Researcher: A phenylalanine in a target loop, close to an aspartate and an arginine, marks this site on the CDC48 N-terminal subdomain domain-containing protein from Phytophthora.

The target sequence is MPKRLSVAPALVDDGSTVSMERSAMEAMGITHGDVVLLAQGGRKTVALARIDASDEAQPEVARVSTIMRRNLRLNIGDDITVTGLGSDVPNGKFIRVLPIDDTVDKEMMGEGLFENYLQPYFADAFRPVQQGDLLLVCCQEGGPDVEFVVVETDPKPHCIVGPKTDIFYNGAPVSRQDVL

The starting minibinder, 63 residues long, is SKEEIRDLKWFTLFFIKIDIRLAVKNSEEFKGLSKKEIEKLVQKYYNPFKEIISEIFDKLLYQ

This is the structural model for those sequences.
Amino acid sequence: MPKRLSVAPALVDDGSTVSMERSAMEAMGITHGDVVLLAQGGRKTVALARIDASDEAQPEVARVSTIMRRNLRLNIGDDITVTGLGSDVPNGKFIRVLPIDDTVDKEMMGEGLFENYLQPYFADAFRPVQQGDLLLVCCQEGGPDVEFVVVETDPKPHCIVGPKTDIFYNGAPVSRQDVL
Amino acid sequence: SKEEIRDLKWFTLFFIKIDIRLAVKNSEEFKGLSKKEIEKLVQKYYNPFKEIISEIFDKLLYQ
Repeated sequence: MPKRLSVAPALVDDGSTVSMERSAMEAMGITHGDVVLLAQGGRKTVALARIDASDEAQPEVARVSTIMRRNLRLNIGDDITVTGLGSDVPNGKFIRVLPIDDTVDKEMMGEGLFENYLQPYFADAFRPVQQGDLLLVCCQEGGPDVEFVVVETDPKPHCIVGPKTDIFYNGAPVSRQDVL
Repeated sequence: SKEEIRDLKWFTLFFIKIDIRLAVKNSEEFKGLSKKEIEKLVQKYYNPFKEIISEIFDKLLYQ
């Protein structure tokens, strides 16, 4: 049964997780580590559910990362619905991502995008991704953050990016206006 | 299955790293560290877990 929760900032601003109070998750039939669908206003994304173990946890609150709030066009205090997907989200065969043009310059393009951004971001990880979403990826070596758009997933419309998932990054950067 | 064991390995390691990051950010001992210093510290604490957890899962996968 989907539940409406109020959006709050994430304690750890990881773009793949959403945290909720334990009793709220139990009431929704969601366990720690389940994949969930977050939805508002016809927009949706996927995330891994985590228990909010902080002293400030509240039963009607979901902690949503900055980039996930941007993907769903949410403000702090807005409502979202959360739906458990359980094991229904398949492991991805591939994803295709392209950088947003205003977050990269010519010197950053090519194999450096993979080696300094995409490979570390997805290595040692288990990240659900939604086709159409932005990813905020931090540079391993302290360089600028880069945003990528997920232009394609196989299977569609979302998948888990794991160790066997191919990551395709060839192509021209995308205008931010084209993804808004 | 071996695929399920592999997925559980990476899921477990991913969540351990997030929990370590949360613990470091909440620690008064490490208050005031830069983003780079925090990530170095997270990796330092994560590496022993990765080593032990990987060894356990690899025995299950490749015996």

Modeller: That residue is the target's Phe126, and the binder meets the site with two helices. All structures and effects here are computed predictions, judged at the interface, rather than measurements.

Researcher: What happens with p.Phe15Leu in the binder's first helix?

Modeller: Phe15 lies against the target's His32, Gly33, Leu48 and Arg50. The variant ranks far worse than the start. It has no reliable placement, which suggests leucine cannot cover this patch as a flat aromatic ring does.

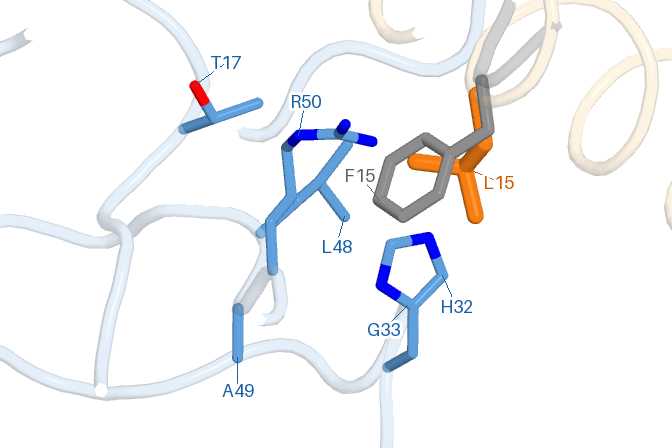
p.Phe15Leu near target His32, Gly33, Leu48 and Arg50, with the old side chain gray, the new one orange and target residues blue. In every panel, a dashed line is a polar contact in that particular model; some don't hold up in repeat predictions, and the text doesn't count them.

Researcher: And p.Asp7Glu, earlier in that helix?

Modeller: Asp7 hydrogen-bonds to the target's Asn91 and touches its Phe126. The calculation disfavors this mutation. The binding geometry becomes uncertain; with charge unchanged, the extra length may be the difficulty.

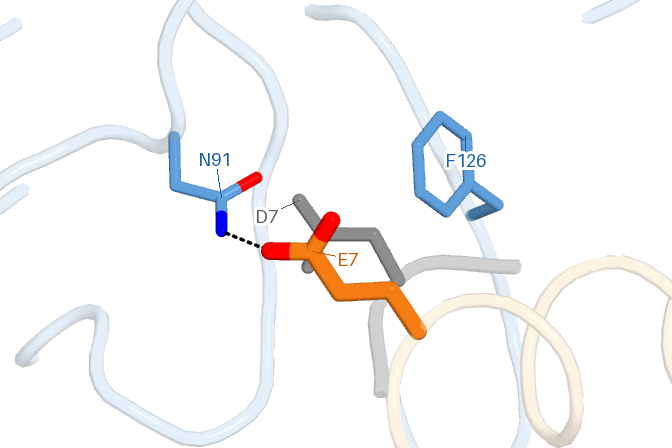
p.Asp7Glu beside target Asn91 and Phe126.

Researcher: What about p.Lys50Phe in the second helix?

Modeller: The binder's Lys50 rests against the target's Asp124 in a salt bridge. Predicted affinity is much lower, and no dependable complex emerges. A neutral ring cannot replace that charge pairing, which probably explains the drop.

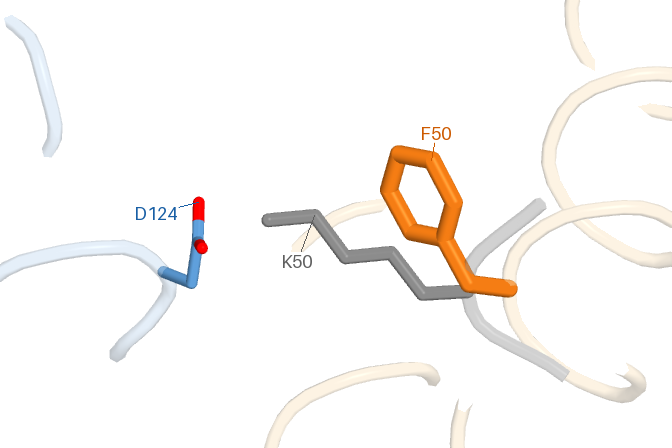
p.Lys50Phe beside target Asp124.

Researcher: How does p.Ile18Asn fare?

Modeller: Ile18, in the first helix, leans on the target's Arg50. The mutation is predicted to be very damaging, leaving the binder's position unclear. Arginine's stem offers nonpolar surface, which isoleucine presumably suits better than a polar amide does.

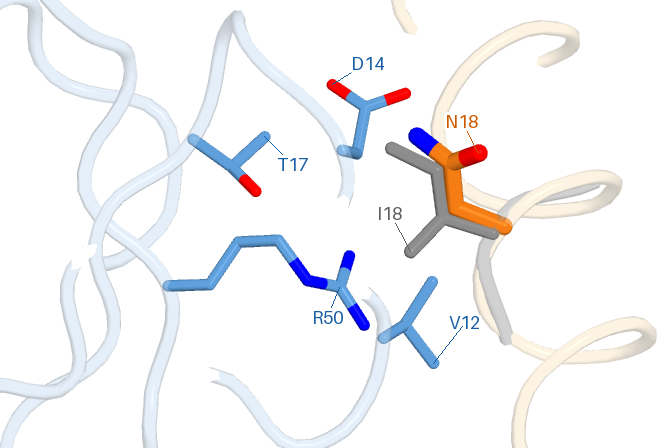
p.Ile18Asn, overlaid on the earlier design's pose, near target Val12, Asp14, Thr17 and Arg50.

Researcher: And p.Phe14Asp, one turn away?

Modeller: The binder's Phe14 sits among the target's Ser16, Leu48, Ala125, Phe126 and Arg127. This variant ranks far worse, without a trustworthy arrangement. It likely suffers from losing the ring and bringing negative charge near the target's Asp14 and Asp124.

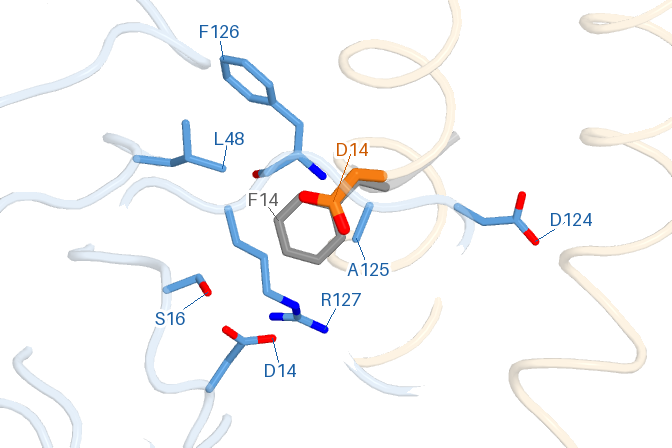
p.Phe14Asp among target Asp14, Ser16, Leu48, Phe126 and Arg127.

Researcher: What does p.Lys50Glu do?

Modeller: It reverses the charge of the lysine paired with the target's Asp124. The calculation strongly disfavors it and cannot settle on a placement. Repulsion between the carboxylates probably compounds the missing salt bridge.

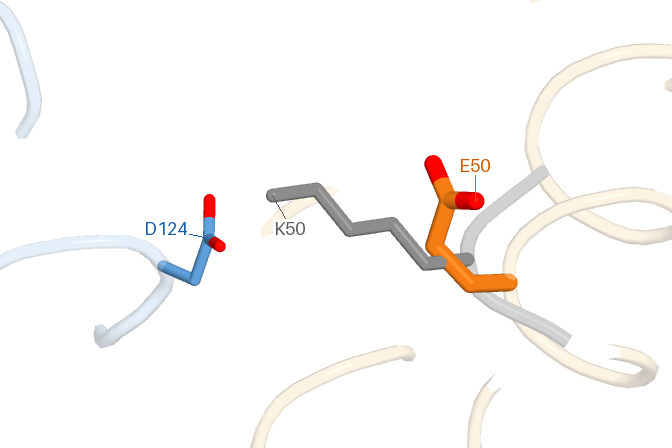
p.Lys50Glu beside target Asp124.

Researcher: How about p.Glu39Phe?

Modeller: Glu39, in the second helix, has no consistent contact with the target. The mutation is predicted to be advantageous, so this variant replaces the start as the running best. Phe39 reaches the target's Gln140. Elsewhere, binder Arg21 gains a salt bridge to target Asp14, and binder Tyr46 touches and hydrogen-bonds to target Asp124. The ring may add contact surface and help seat both helices.

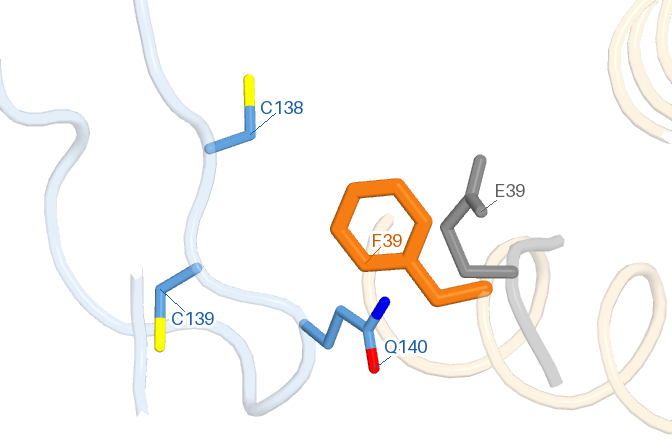
p.Glu39Phe near target Cys138, Cys139 and Gln140.

Researcher: With Phe39 kept, what about p.Tyr46Ala?

Modeller: That removes the second-helix tyrosine bonded to the target's Asp124. It ranks worse than the running best. Ala46 makes no lasting contact, and a new hydrogen bond from binder Lys17 to the backbone of target Ala123 apparently fails to compensate.

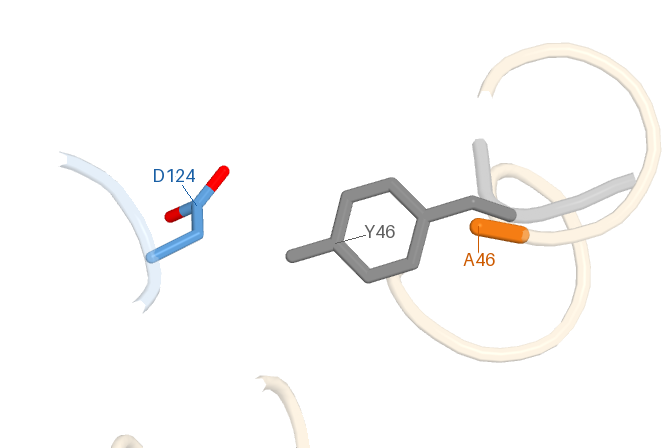
p.Tyr46Ala beside target Asp124.

Researcher: And p.Trp10Gln in the first helix?

Modeller: Trp10 rests against the target's Asp124 and Pro163. This mutation is predicted to boost binding and joins Phe39 in the running best. Gln10 still touches Pro163 and hydrogen-bonds to the backbone of target Ala125. An amide able to pair with the loop seems to suit this spot better than bulk.

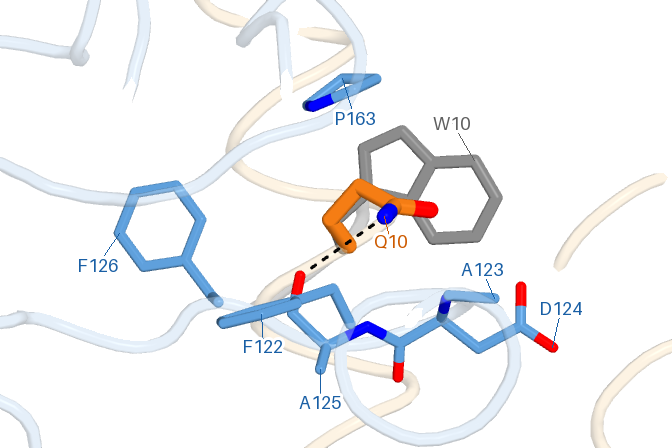
p.Trp10Gln near target Asp124, Ala125, Phe126 and Pro163.

Researcher: What about p.Arg21Asp, p.Lys25Arg and p.Lys50Gln together?

Modeller: In the first helix, Arg21 touches target Val12 and pairs with target Asp14, while Lys25 lies along target Leu11 and hydrogen-bonds to its backbone. Lys50 pairs with target Asp124. Predicted affinity is lower. Asp21 keeps only the Val12 contact, Arg25 and Gln50 merely graze their partners, and binder Gln10 now touches Asp124. The lost salt bridges are plausible causes, but the mutations' effects cannot be separated.

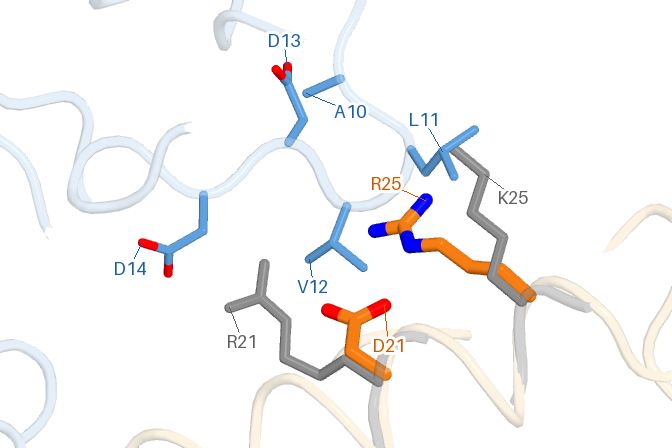
p.Arg21Asp and p.Lys25Arg near target Leu11, Val12 and Asp14.

Researcher: And p.Glu3Ala with p.Asp7Glu and p.Phe15Ile?

Modeller: Glu3 and Asp7, early in the first helix, hydrogen-bond to target Asn91. Asp7 also touches target Phe126, and Phe15 covers the patch around target Leu48. The combination ranks far worse, with no convincing docked structure. That fits the earlier results at binder positions 7 and 15, but says little about Ala3 itself.

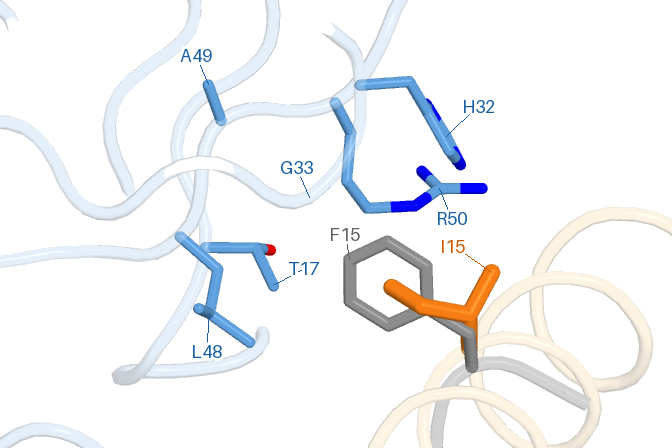
p.Phe15Ile near target His32, Gly33, Leu48 and Arg50.

Researcher: How does p.Leu22Gln compare?

Modeller: Leu22, in the first helix, contacts the target's Leu11 and Val12. The mutation is predicted to diminish binding. Gln22 retains only Val12, and its polar tip is probably a poorer match for these hydrophobic loop residues.

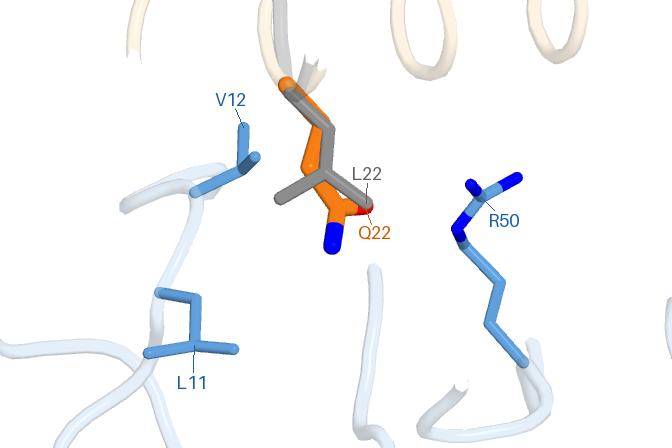
p.Leu22Gln near target Leu11, Val12 and Arg50.

Researcher: What about combining p.Phe11Arg, p.Phe15Tyr and p.Leu22Ala?

Modeller: The binder's Phe11, also in the first helix, touches target Gly33, Leu48 and Phe126. Phe15 covers the neighbouring patch, and Leu22 meets target Leu11 and Val12. The calculation strongly disfavors this variant.

Arg11 keeps the Phe126 contact and hydrogen-bonds to the Gly33 backbone. Tyr15 keeps the ring's contacts and bonds to the backbones of target Gly33 and Ala49, while Ala22 touches only Val12. Binder Lys36 reaches target Glu141, but binder Lys25 and Tyr46 lose their hydrogen bonds. The new polar contacts may not repay the lost hydrophobic ones, though no single mutation can be blamed.

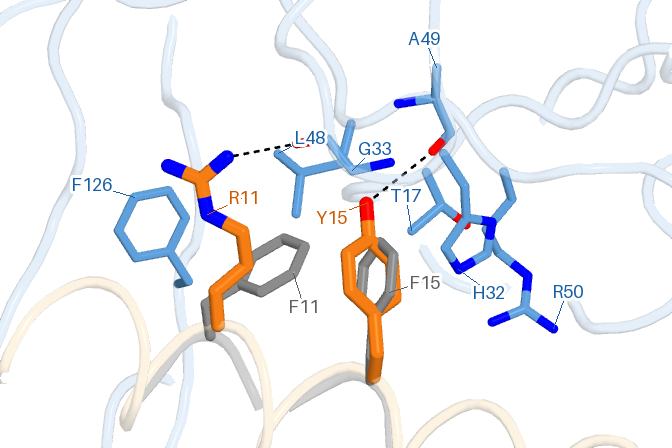
p.Phe15Tyr and p.Phe11Arg near target Gly33, Leu48, Ala49, Arg50 and Phe126.

Researcher: And p.Lys25Val?

Modeller: Lys25 touches the target's Leu11 and bonds to its backbone. The mutation is predicted to be tolerated, ranking about level, and the running best keeps lysine. Val25 only brushes Leu11, so that hydrogen bond seems to contribute little.

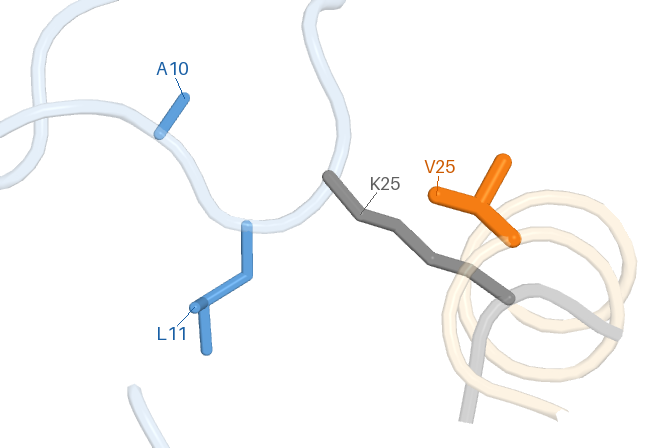
p.Lys25Val beside target Ala10 and Leu11.

Researcher: How do p.Phe11Ile, p.Phe15Arg and p.Lys35Gly fare together?

Modeller: Both phenylalanines contact the target's Gly33 and Leu48, and Lys35 in the second helix forms a salt bridge with target Asp145. Predicted affinity is much lower, and the complex is poorly defined. Arg15 could repel the target's Arg50, and glycine could loosen the helix while dropping the salt bridge, but neither effect is isolated.

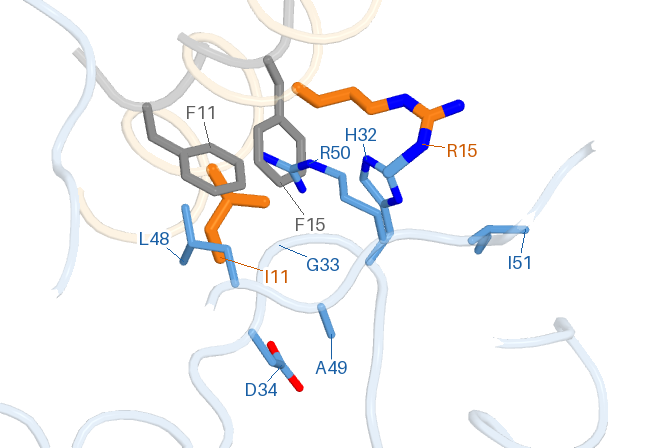
p.Phe15Arg and p.Phe11Ile near target His32, Gly33, Leu48 and Arg50.

Researcher: What about p.Asp7Asn, p.Phe11Ile and p.Phe14His?

Modeller: All three original residues touch target Phe126. Asp7 also bonds to target Asn91, Phe11 meets target Gly33 and Leu48, and Phe14 reaches target Ser16, Leu48, Ala125 and Arg127. The calculation favors this variant, and it becomes the running best.

Asn7 preserves aspartate's contacts, while Ile11 keeps only Phe126. His14 lies against target Asp14, Ala125 and Arg127, hydrogen-bonding to Asp14 and the Phe126 backbone. Binder Gln10, Ile18 and Lys36 gain contacts with target Phe126, Asp14 and Gly142, respectively. Binder Arg21 loses its salt bridge, and binder Leu22 loses target Leu11. Histidine may suit this partly polar spot by offering both a ring and hydrogen bonds, but the gain belongs to the mutations as a set.

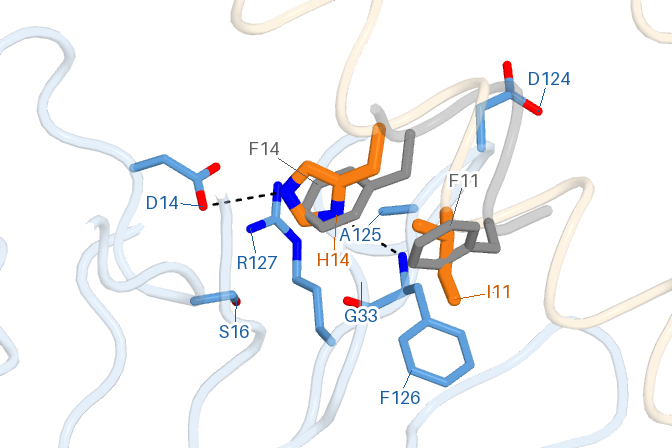
p.Phe14His and p.Phe11Ile near target Asp14, Gly33, Ala125, Phe126 and Arg127.

Researcher: Which design is best overall?

Modeller: That last variant, carrying p.Asp7Asn, p.Trp10Gln, p.Phe11Ile, p.Phe14His and p.Glu39Phe. It ranks far better than the start, and its interface is predicted with confidence.

Its sequence is SKEEIRNLKQITLHFIKIDIRLAVKNSEEFKGLSKKEIFKLVQKYYNPFKEIISEIFDKLLYQ

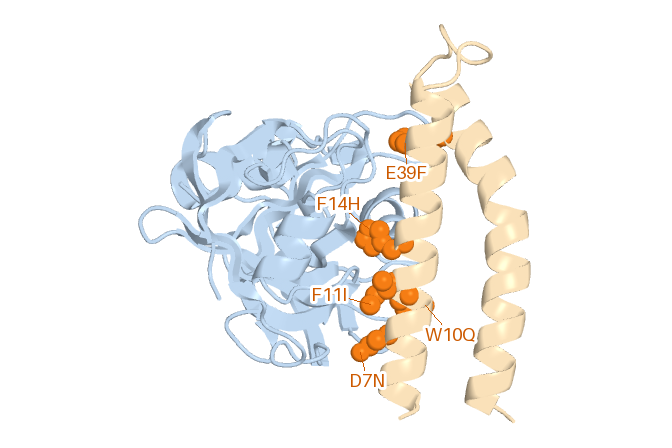
The whole final complex, with the target pale blue, the binder pale orange and side chains differing from the start as orange spheres.

Researcher: So what does this target want from a binder?

Modeller: Along the first helix, the predictions favor Phe15 over the target's His32, Gly33, Leu48 and Arg50, with hydrophobic Ile18 against Arg50 and Leu22 against target Val12. Around the target's Phe126 loop, they favor Gln10 bonding to the backbone and, as a group, Asn7, Ile11 and His14.

On the second helix, they favor positive Lys50 and hydrogen-bonding Tyr46 facing target Asp124, plus Phe39, which ends up against target Cys138. Salt bridges from binder Asp19 to target Arg50 and binder Lys35 to target Asp145 persist, though their individual value is untested. Binder position 25 appears permissive.

In the binder, the predictions argue against glutamate at 7, aspartate at 14, giving up phenylalanine at 15, polar amides at 18 or 22, trimming Tyr46 to alanine, and removing or reversing the charge at 50.